Substitutions in a nanobody against bacterial peptide deformylase

Target, bacterial peptide deformylase: MSKLALSIYGDKVLREKGEEVDDFGEKIRYFFDNMVETMIVEGGVGLAAPQVGVSRRIAVVNPEPENEKTLIRMANPRIIATSDETETMEEGCLSIPGIRGDVIRSRAIEVLYQDEEGKEYKLEAEGLLARIIQHEIDHLNGVLFIDHLSTAKKLLIKPKLRKLREGR

Starting binder, a nanobody (VHH): QVQLVESGGGLVRTGGSLRLSCAASGSIGRSYTTKWYRQAPGLQREWIATIAANDKPYYASSVEGRFTGSRENEETVYLYLNNLEPEDTAVYYCEVVVPPWAFRYWGQGTQVTVSS

The two are predicted to dock like this:
């Protein structure tokens, strides 16, 4: 079992749309396991495959990182409903270290997804879990949380983003 | 504000042992992850261990079998350095990663020096 290398802001894969998973089997199960380990070792509550250099529609989330039973493995997640209610909360990202910002998201969602075996589920999520899932689905569409920030905040973080892109 | 203090470094002879501690304060709860790094002179900072939020330890291959990490309590994580060699000489840092958005906090570092 090994931790995968994280993609960092500036890496092209972070802006790609992930390909759907239809090849469920041992390789996909192993990839999910490696994703889960990487999320845990890096201290995250969510991780999307582009964040480990893989352009597939795969994500793992765990809103209670000390609790293995709240871990969710998601292939091909798709939001099918969102609440009208929204909430503004500060976010960060393992792939954009040192940057935080306020992001407006729906308070509740309904999401369709498949597990690592390809079995289909519908999940009604709210609060932190809903926010994590929206954040990870954005990654699968090449969207980063910084894209949602105010114009003023985007200007303020530009120098830090340039440094990340340059590998410094 | 989260404050981190590493301690336990020092001078030790080859084959010796040290216990490093990383003490975190500032009302961050228990759900955080502690990562250990080291930086030898002239080298890049190297990840060496993680004590995850569920208390499971993970190690880099360079230290596996010799170093062990554990959580003592909500504020304190230890890293036990055993069978030390001169090549382990470095400044050792802890990093705390706070959920849900992986906000990172670093300590100042603690020097470990291993003599022949």
């Amino acid at each position: 079992m090994s931790k995968l290398a994280l993609s960092i802001y500036g890496d092209k894969v972070l802006r790609e749309k992930g390909e759907e998973v239809d090849d469920f089997g041992e390789k996909i199960r192993y990839f999910f396991d490696n994703m889960v380990e990487t999320m845990i070792v890096e201290g995250g509550v969510g991780l999307a495959a582009p964040q480990v250099g893989v352009s597939r529609r795969i994500a793992v989330v765990n809103p209670e990182p000390e609790n293995e039973k709240t871990l969710i493995r998601m292939a091909n997640p798709r939001i099918i409903a969102t609440s009208d209610e929204t909430e503004t909360m500060e976010e960060g990202c393992l792939s954009i270290p040192g940057i935080r910002g306020d992001v407006i998201r729906s308070r509740a969602i309904e999401v369709l997804y498949q597990d690592e075996e390809g079995k289909e589920y519908k999940l009604e999520a709210e609060g932190l879990l809903a926010r994590i899932i929206q954040h990870e689905i954005d990654h699968l569409n090449g969207v980063l949380f910084i894209d949602h920030l105010s114009t003023a905040k985007k200007l303020l973080i530009k120098p830090k983003l340039r440094k990340l892109r340059e590998g410094r | 504000q989260v404050q981190l203090v590493e301690s336990g470094g020092g001078l030790v002879r080859t084959g010796g042992s040290l216990r490093l501690s990383c003490a975190a304060s500032g009302s961050i709860g228990r759900s955080y992850t502690t990562k250990w790094y080291r930086q030898a002179p002239g080298l890049q900072r190297e990840w060496i261990a993680t004590i995850a939020a569920n208390d499971k330890p993970y190690y880099a291959s360079s230290v596996e079998g010799r170093f062990t990490g554990s959580r003592e309590n909500e504020e304190t994580v230890y890293l036990y350095l055993n069978n030390l060699e001169p090549e382990d000489t470095a400044v050792y840092y802890c990093e705390v990663v706070v959920p849900p958005w992986a906000f990172r906090y670093w300590g100042q570092g603690t020097q470990v020096t291993v003599s022949s």

Residues are numbered sequentially along each chain, not by an antibody scheme. All structures and effects on binding described here were computed, and none was measured.

The site had two main parts. The binder's CDR3 lay against the target's Glu90 to Leu94 stretch, Arg100, Val45 and the helical residues Leu128, Arg131, Ile132 and His135. CDR1, CDR2, the start of CDR3 and framework Trp47 covered the other part, centred on target Glu37 to Gly43 and the loop residues Pro65 and Glu66. Each round modified the current lead, meaning the best design up to that point, and was compared with it.

Round 1. For this binder, A102N in CDR3 was predicted to hinder binding. Ala102 had rested against target Leu94, and Asn102 did the same, while binder Tyr105 lost its hydrogen bond to target Arg100. A polar amide is probably a poorer neighbour for leucine than a methyl group is, and the lost bond may have added to the cost. The starting design remained the current lead.

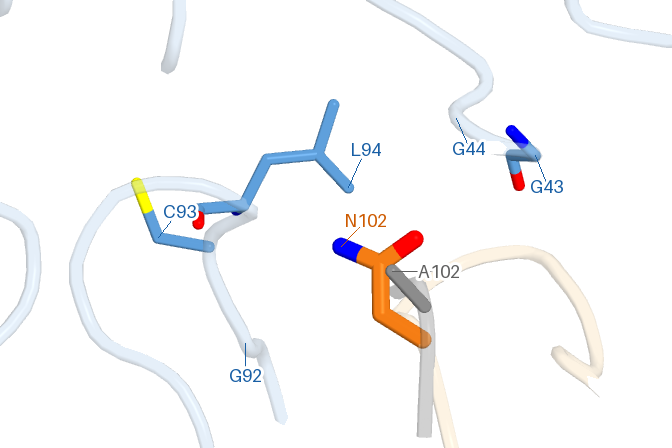
A102N is shown with the old side chain in gray, the new one in orange, and target residues including Gly92, Cys93 and Leu94 in blue. Throughout, dashed lines are the polar contacts of just the one model drawn; a bond that most other predictions lack is treated as absent in the text.

Round 2. The sequence containing F103R, also in CDR3, was predicted to bind the target more tightly. Phe103 had lain against target Glu90, Glu91 and Arg100. Arg103 formed a salt bridge with Glu90, which apparently outweighed the like charge of Arg100 beside it. Hydrogen bonds appeared from binder Tyr58 to target Glu37 and from the binder's Trp101 backbone to target Arg100. Meanwhile, binder Trp47 left target Lys3, binder Thr50 lost its hydrogen bond to target Val41, and binder Lys56 lost its salt bridge to target Glu68. F103R was carried forward.

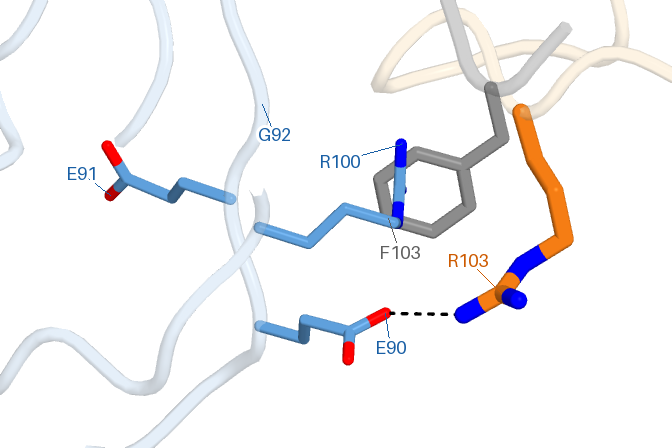
F103R is shown with target Glu90, Glu91, Gly92 and Arg100.

Round 3. In the P100L/R103K variant, predicted recognition of the target was poorer. In CDR3, Leu100 gave up the packing of Pro100 against target Val45 and Leu128, and made a backbone hydrogen bond to target Arg100. Lys103 stayed against Arg100 but, despite its charge, did not pair with target Glu90. Binder Trp101 and Tyr58 lost their hydrogen bonds to target Glu90 and Glu37, although binder Trp47 and Thr50 recovered their starting contacts. Either substitution could have caused the decline, and neither was kept.

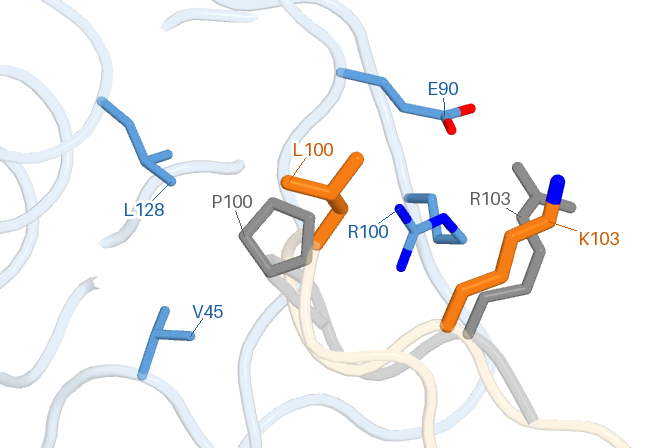
P100L/R103K is shown with target Val45, Glu90, Arg100 and Leu128.

Round 4. With N54S in CDR2, modelled binding improved. Ser54 lay against target Glu66 as Asn54 had, and the contacts changed elsewhere. Binder Trp47 settled against target Lys3 and Val41, binder Thr50 regained its hydrogen bond to the Val41 backbone, and binder Tyr58 lost its bond to target Glu37. The smaller side chain may have let this face of the nanobody seat better. N54S joined F103R in the current lead.

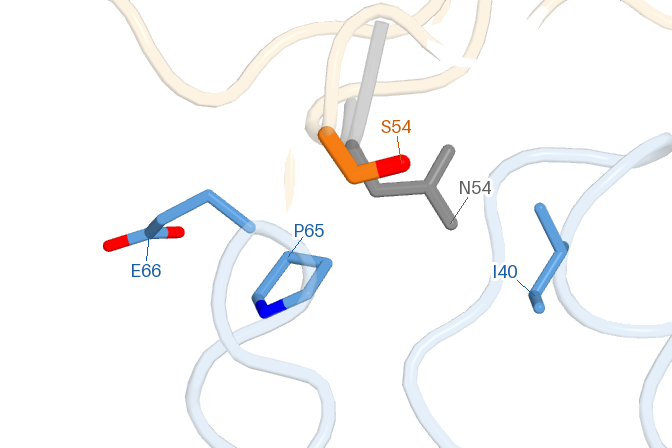
N54S is shown with target Ile40, Pro65 and Glu66.

Round 5. The R103M substitution reduced predicted affinity for the target. Methionine kept the contact with target Arg100 but had no charge to pair with target Glu90, and the binder's Trp101 backbone lost its bond to Arg100. Removing the like charge seemingly did not repay the loss of these polar contacts. Arg103 was retained.

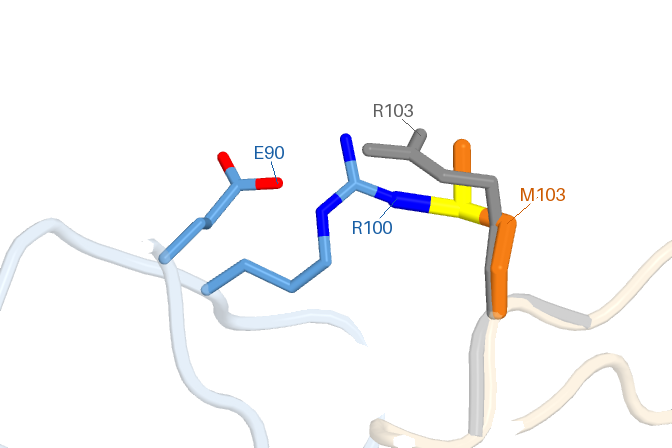
R103M is shown with target Glu90 and Arg100.

Round 6. For T33V in CDR1, computed binding to the target was steady. Both side chains sat against target Gly43, although the variant lost the contact between binder Ser54 and target Glu66. Valine has nearly the shape of threonine, with a methyl in place of the hydroxyl, so the hydroxyl probably contributed little. The current lead kept Thr33.

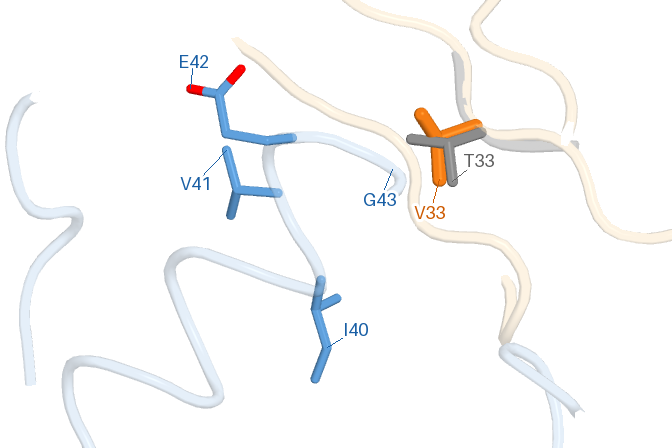
T33V is shown with target Ile40, Val41, Glu42 and Gly43.

Round 7. For this binder, W101K in CDR3 was predicted to hinder binding severely. Trp101 had made a hydrogen bond to the backbone of target Glu90 while fitting among Glu91, Gly92, Arg131, Ile132 and His135. Lys101 touched target Met89 instead and kept only the backbone bond to target Arg100. Binder Ser31 and Ser54 also lost their contacts with target Glu66, as did binder Pro100 with target Val45. A thin, charged chain presumably could not fill the space occupied by the broad indole ring. The substitution was dropped.

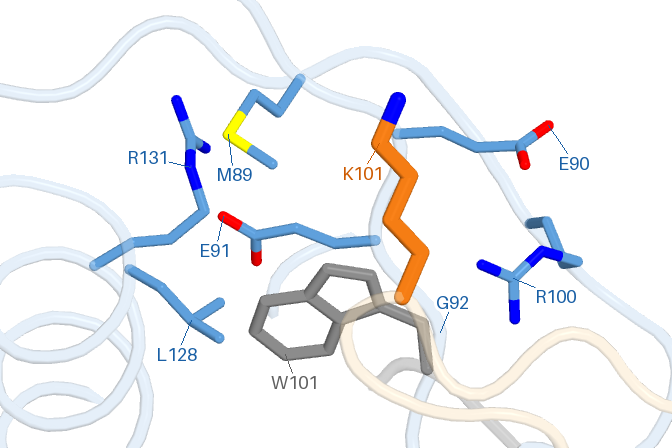
W101K is shown with target residues including Met89, Glu90, Gly92, Arg100 and Arg131.

Round 8. The sequence containing R103Y was predicted to bind the target more loosely. Tyr103 lay against target Arg100 and made a hydrogen bond to target Glu90 in place of the salt bridge. No contacts changed elsewhere, which suggested that a neutral hydroxyl was a weaker partner for this carboxylate than arginine's charged guanidinium group. The current lead was unchanged.

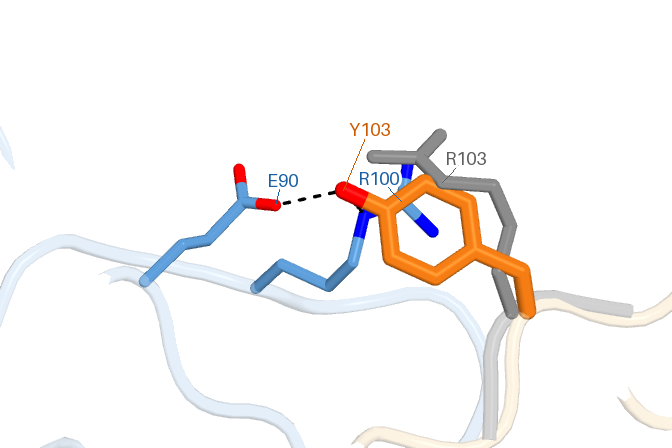
R103Y is shown with target Glu90 and Arg100.

Round 9. In the Y58W variant, modelled recognition of the target was poorer. This CDR2 position covered the target's helical residues Glu37, Ile40 and Val41 with either ring. The extra bulk gained no new partner, but the contacts did not explain the decline. Tyr58 stayed.

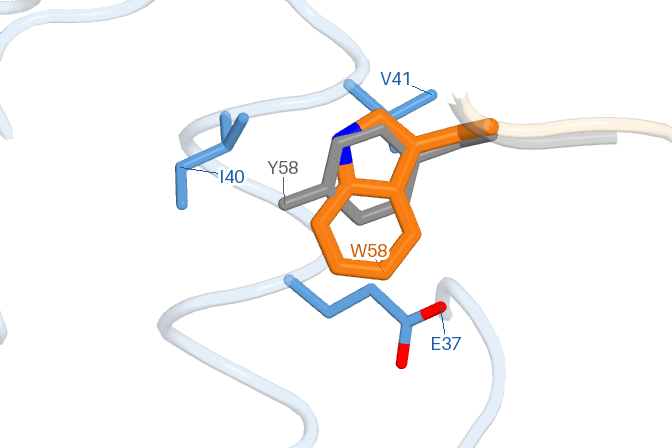
Y58W is shown with target Glu37, Ile40 and Val41.

Round 10. With Y58H, predicted binding weakened. His58 kept the packing against target Glu37, Ile40 and Val41 and even added a hydrogen bond to Glu37. Such a bond can be worth little when both partners must give up water to form it. Since a larger and a smaller ring both fared worse, tyrosine may simply have fitted this helix best, and it was retained.

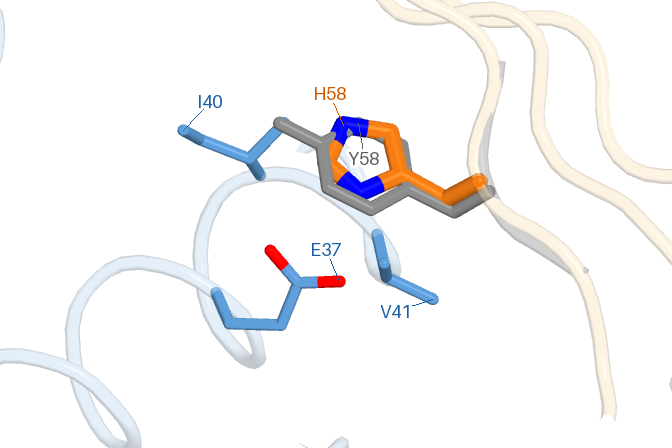
Y58H is shown with target Glu37, Ile40 and Val41.

Round 11. The S31A/R103W pair of substitutions reduced computed affinity for the target. In CDR1, Ala31 lacked the hydrogen bond that Ser31 had made to target Glu66 and only grazed that loop. Trp103 lay against target Glu90 and Arg100 without a salt bridge, and the binder's Trp101 backbone lost its bond to Arg100. Each substitution removed a polar contact, so their shares of the loss could not be separated. Both were discarded.

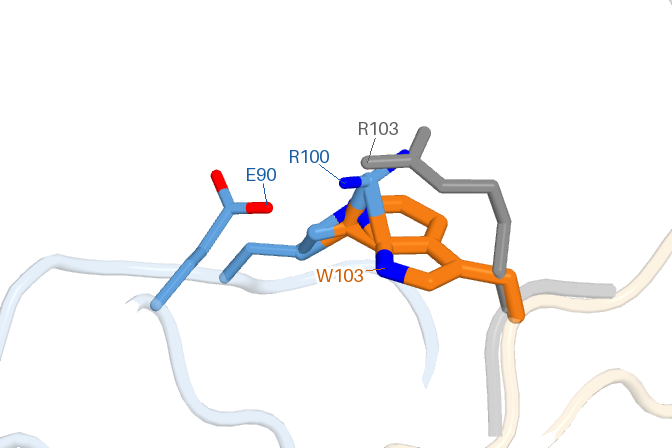
R103W is shown with target Glu90 and Arg100.

Round 12. For S31N, predicted binding to the target was about the same. Asn31 lost the hydrogen bond to target Glu66 and made only marginal contact with it and Pro65, while binder Trp101 gained a contact with target Leu128. Either the serine's bond mattered little or the new packing made up for it. The current lead kept Ser31.

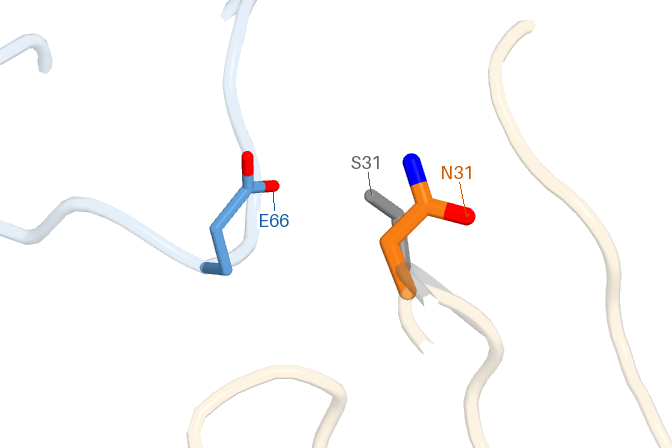
S31N is shown with target Glu66.

Round 13. For this binder, S54T was modelled as binding-neutral. Thr54 rested against target Glu66 as Ser54 had, and no other contact changed. The position appeared to have room for an extra methyl group without profiting from it. Ser54 was retained.

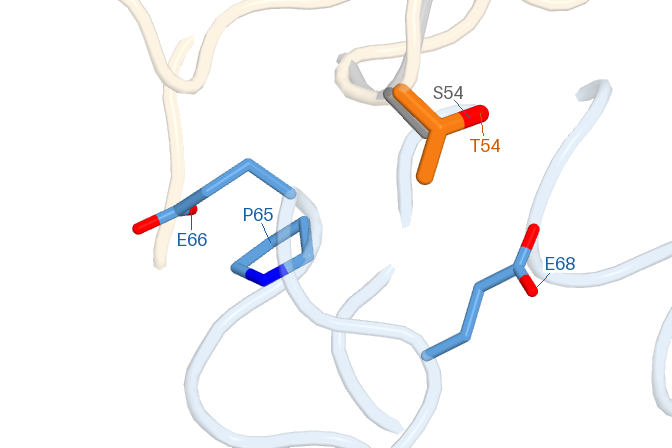
S54T is shown with target Pro65, Glu66 and Glu68.

Round 14. The sequence containing R103F, a return to the starting residue, was predicted to bind less tightly. Phe103 touched target Glu90 and Arg100, but the salt bridge disappeared, along with the bond from the binder's Trp101 backbone to Arg100. This agreed with round 2, now with Ser54 present. Every replacement tried for Arg103 lacked the salt bridge, making it the likeliest source of arginine's advantage. Arg103 stayed.

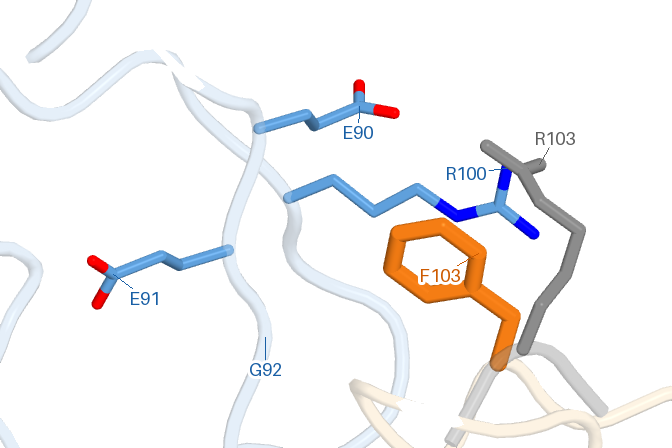
R103F is shown with target Glu90, Glu91, Gly92 and Arg100.

Round 15. In the T50A/R104S variant, predicted recognition of the target was better. In CDR2, Ala50 still touched target Val41 but could not make the hydrogen bond that Thr50 had made to its backbone. In CDR3, Arg104 had only brushed target Leu94, and Ser104 had no consistent contact with the target. Nothing new formed, so the contacts did not account for the gain, and this round alone could not assign it to either substitution. Both entered the current lead.

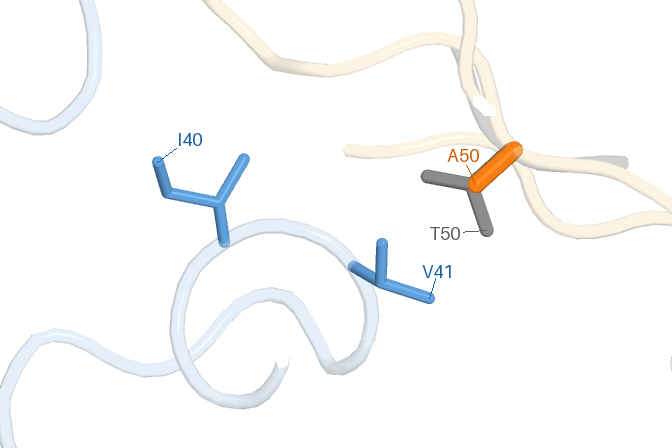
T50A is shown with target Ile40 and Val41.

Round 16. With K35L in CDR1, computed binding weakened. Lys35 had lain along target Glu42 and formed a salt bridge with it, whereas the shorter, uncharged leucine scarcely reached Val41 or Glu42. Binder Tyr58 picked up a contact with target Met1, and binder Ser54 lost its contact with target Glu66. The missing charge pair was the most plausible cause, and Lys35 was kept.

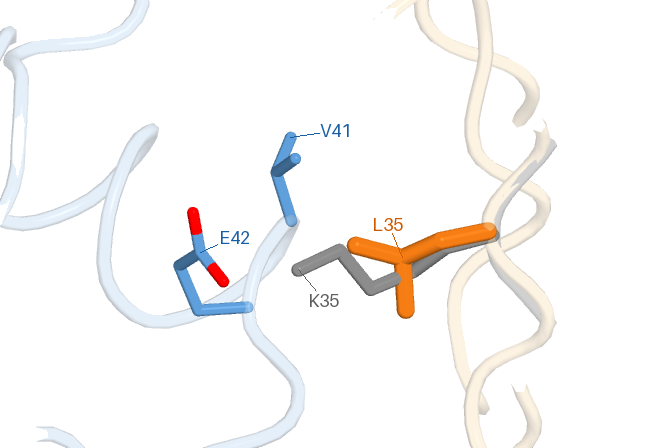
K35L is shown with target Val41 and Glu42.

Round 17. The A50T substitution was neutral with respect to predicted affinity. Thr50 kept the packing against target Val41 and restored the hydrogen bond to its backbone, with no evident benefit. Because this variant still carried Ser104, it pointed to R104S as the probable source of the gain in round 15, perhaps through an indirect effect on CDR3. The current lead kept Ala50.

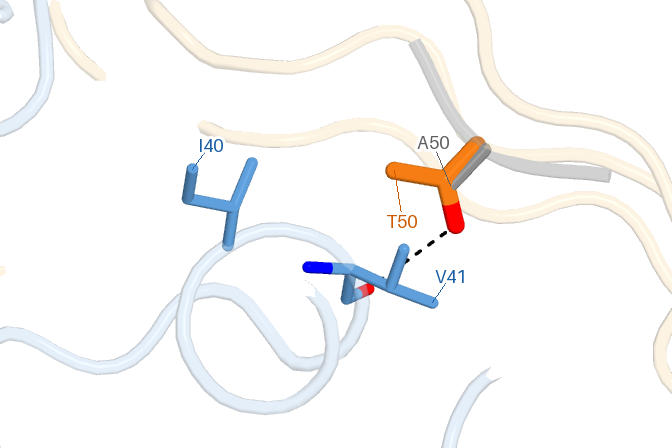
A50T is shown with target Ile40 and Val41.

Round 18. For P99Y/P100E in CDR3, modelled binding to the target was far lower. Tyr99 kept the contact of Pro99 with target Pro65, reached Gly43, and made hydrogen bonds to Glu66 and the Ile40 backbone. Glu100 made a backbone bond to target Arg100 but lost the packing of Pro100 against target Val45 and Leu128. Elsewhere, binder Thr33 shifted from target Gly43 to Ile40 and Val41, binder Trp101 reached target Leu128, and binder Ser31 and Ala50 lost their contacts with target Glu66 and Val41, respectively. Removing both prolines may have loosened the loop, and glutamate is ill suited to a nonpolar patch, but neither substitution was tested alone. Neither was kept.

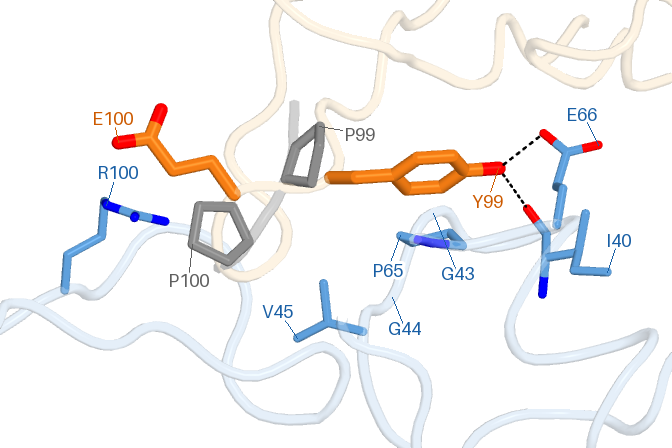
P99Y/P100E is shown with target residues including Ile40, Gly43, Val45, Pro65, Glu66 and Arg100.

The best design overall came from round 15 and carried T50A/N54S/F103R/R104S. It was predicted to bind far better than the starting nanobody, and its interface was modelled with confidence.

Final binder: QVQLVESGGGLVRTGGSLRLSCAASGSIGRSYTTKWYRQAPGLQREWIAAIAASDKPYYASSVEGRFTGSRENEETVYLYLNNLEPEDTAVYYCEVVVPPWARSYWGQGTQVTVSS

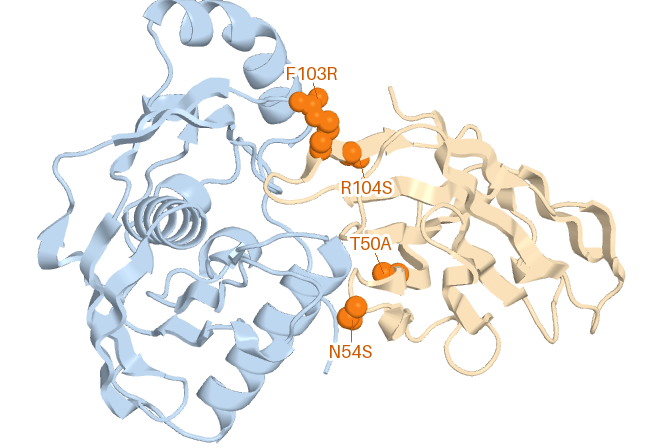
The whole final complex is shown with the target in pale blue, the binder in pale orange, and the side chains that differ from the start as orange spheres.

Taken together, the predictions favored a binder anchored by CDR3. Its Trp101 supplied a broad aromatic ring among target Glu91, Gly92, Arg131, Ile132 and His135, and its Arg103 paired with target Glu90. They also favored alanine over asparagine at binder position 102, beside target Leu94. Keeping binder Pro99 and Pro100 was favored too, although that evidence came only from paired substitutions.

Across the rest of the site, the predictions favored binder Lys35 opposite target Glu42, binder Tyr58 against the helix bearing target Ile40 and Val41, and a small serine or threonine at binder position 54. Serine was probably preferable to arginine at binder position 104. Binder positions 31, 33 and 50 tolerated the conservative exchanges tried singly.

The changes to avoid, on these predictions, were trading the binder's Trp101 for lysine, giving up the salt bridge to target Glu42 or Glu90, and resizing the binder's ring at position 58. An extra hydrogen bond was not in itself a sign of better predicted binding.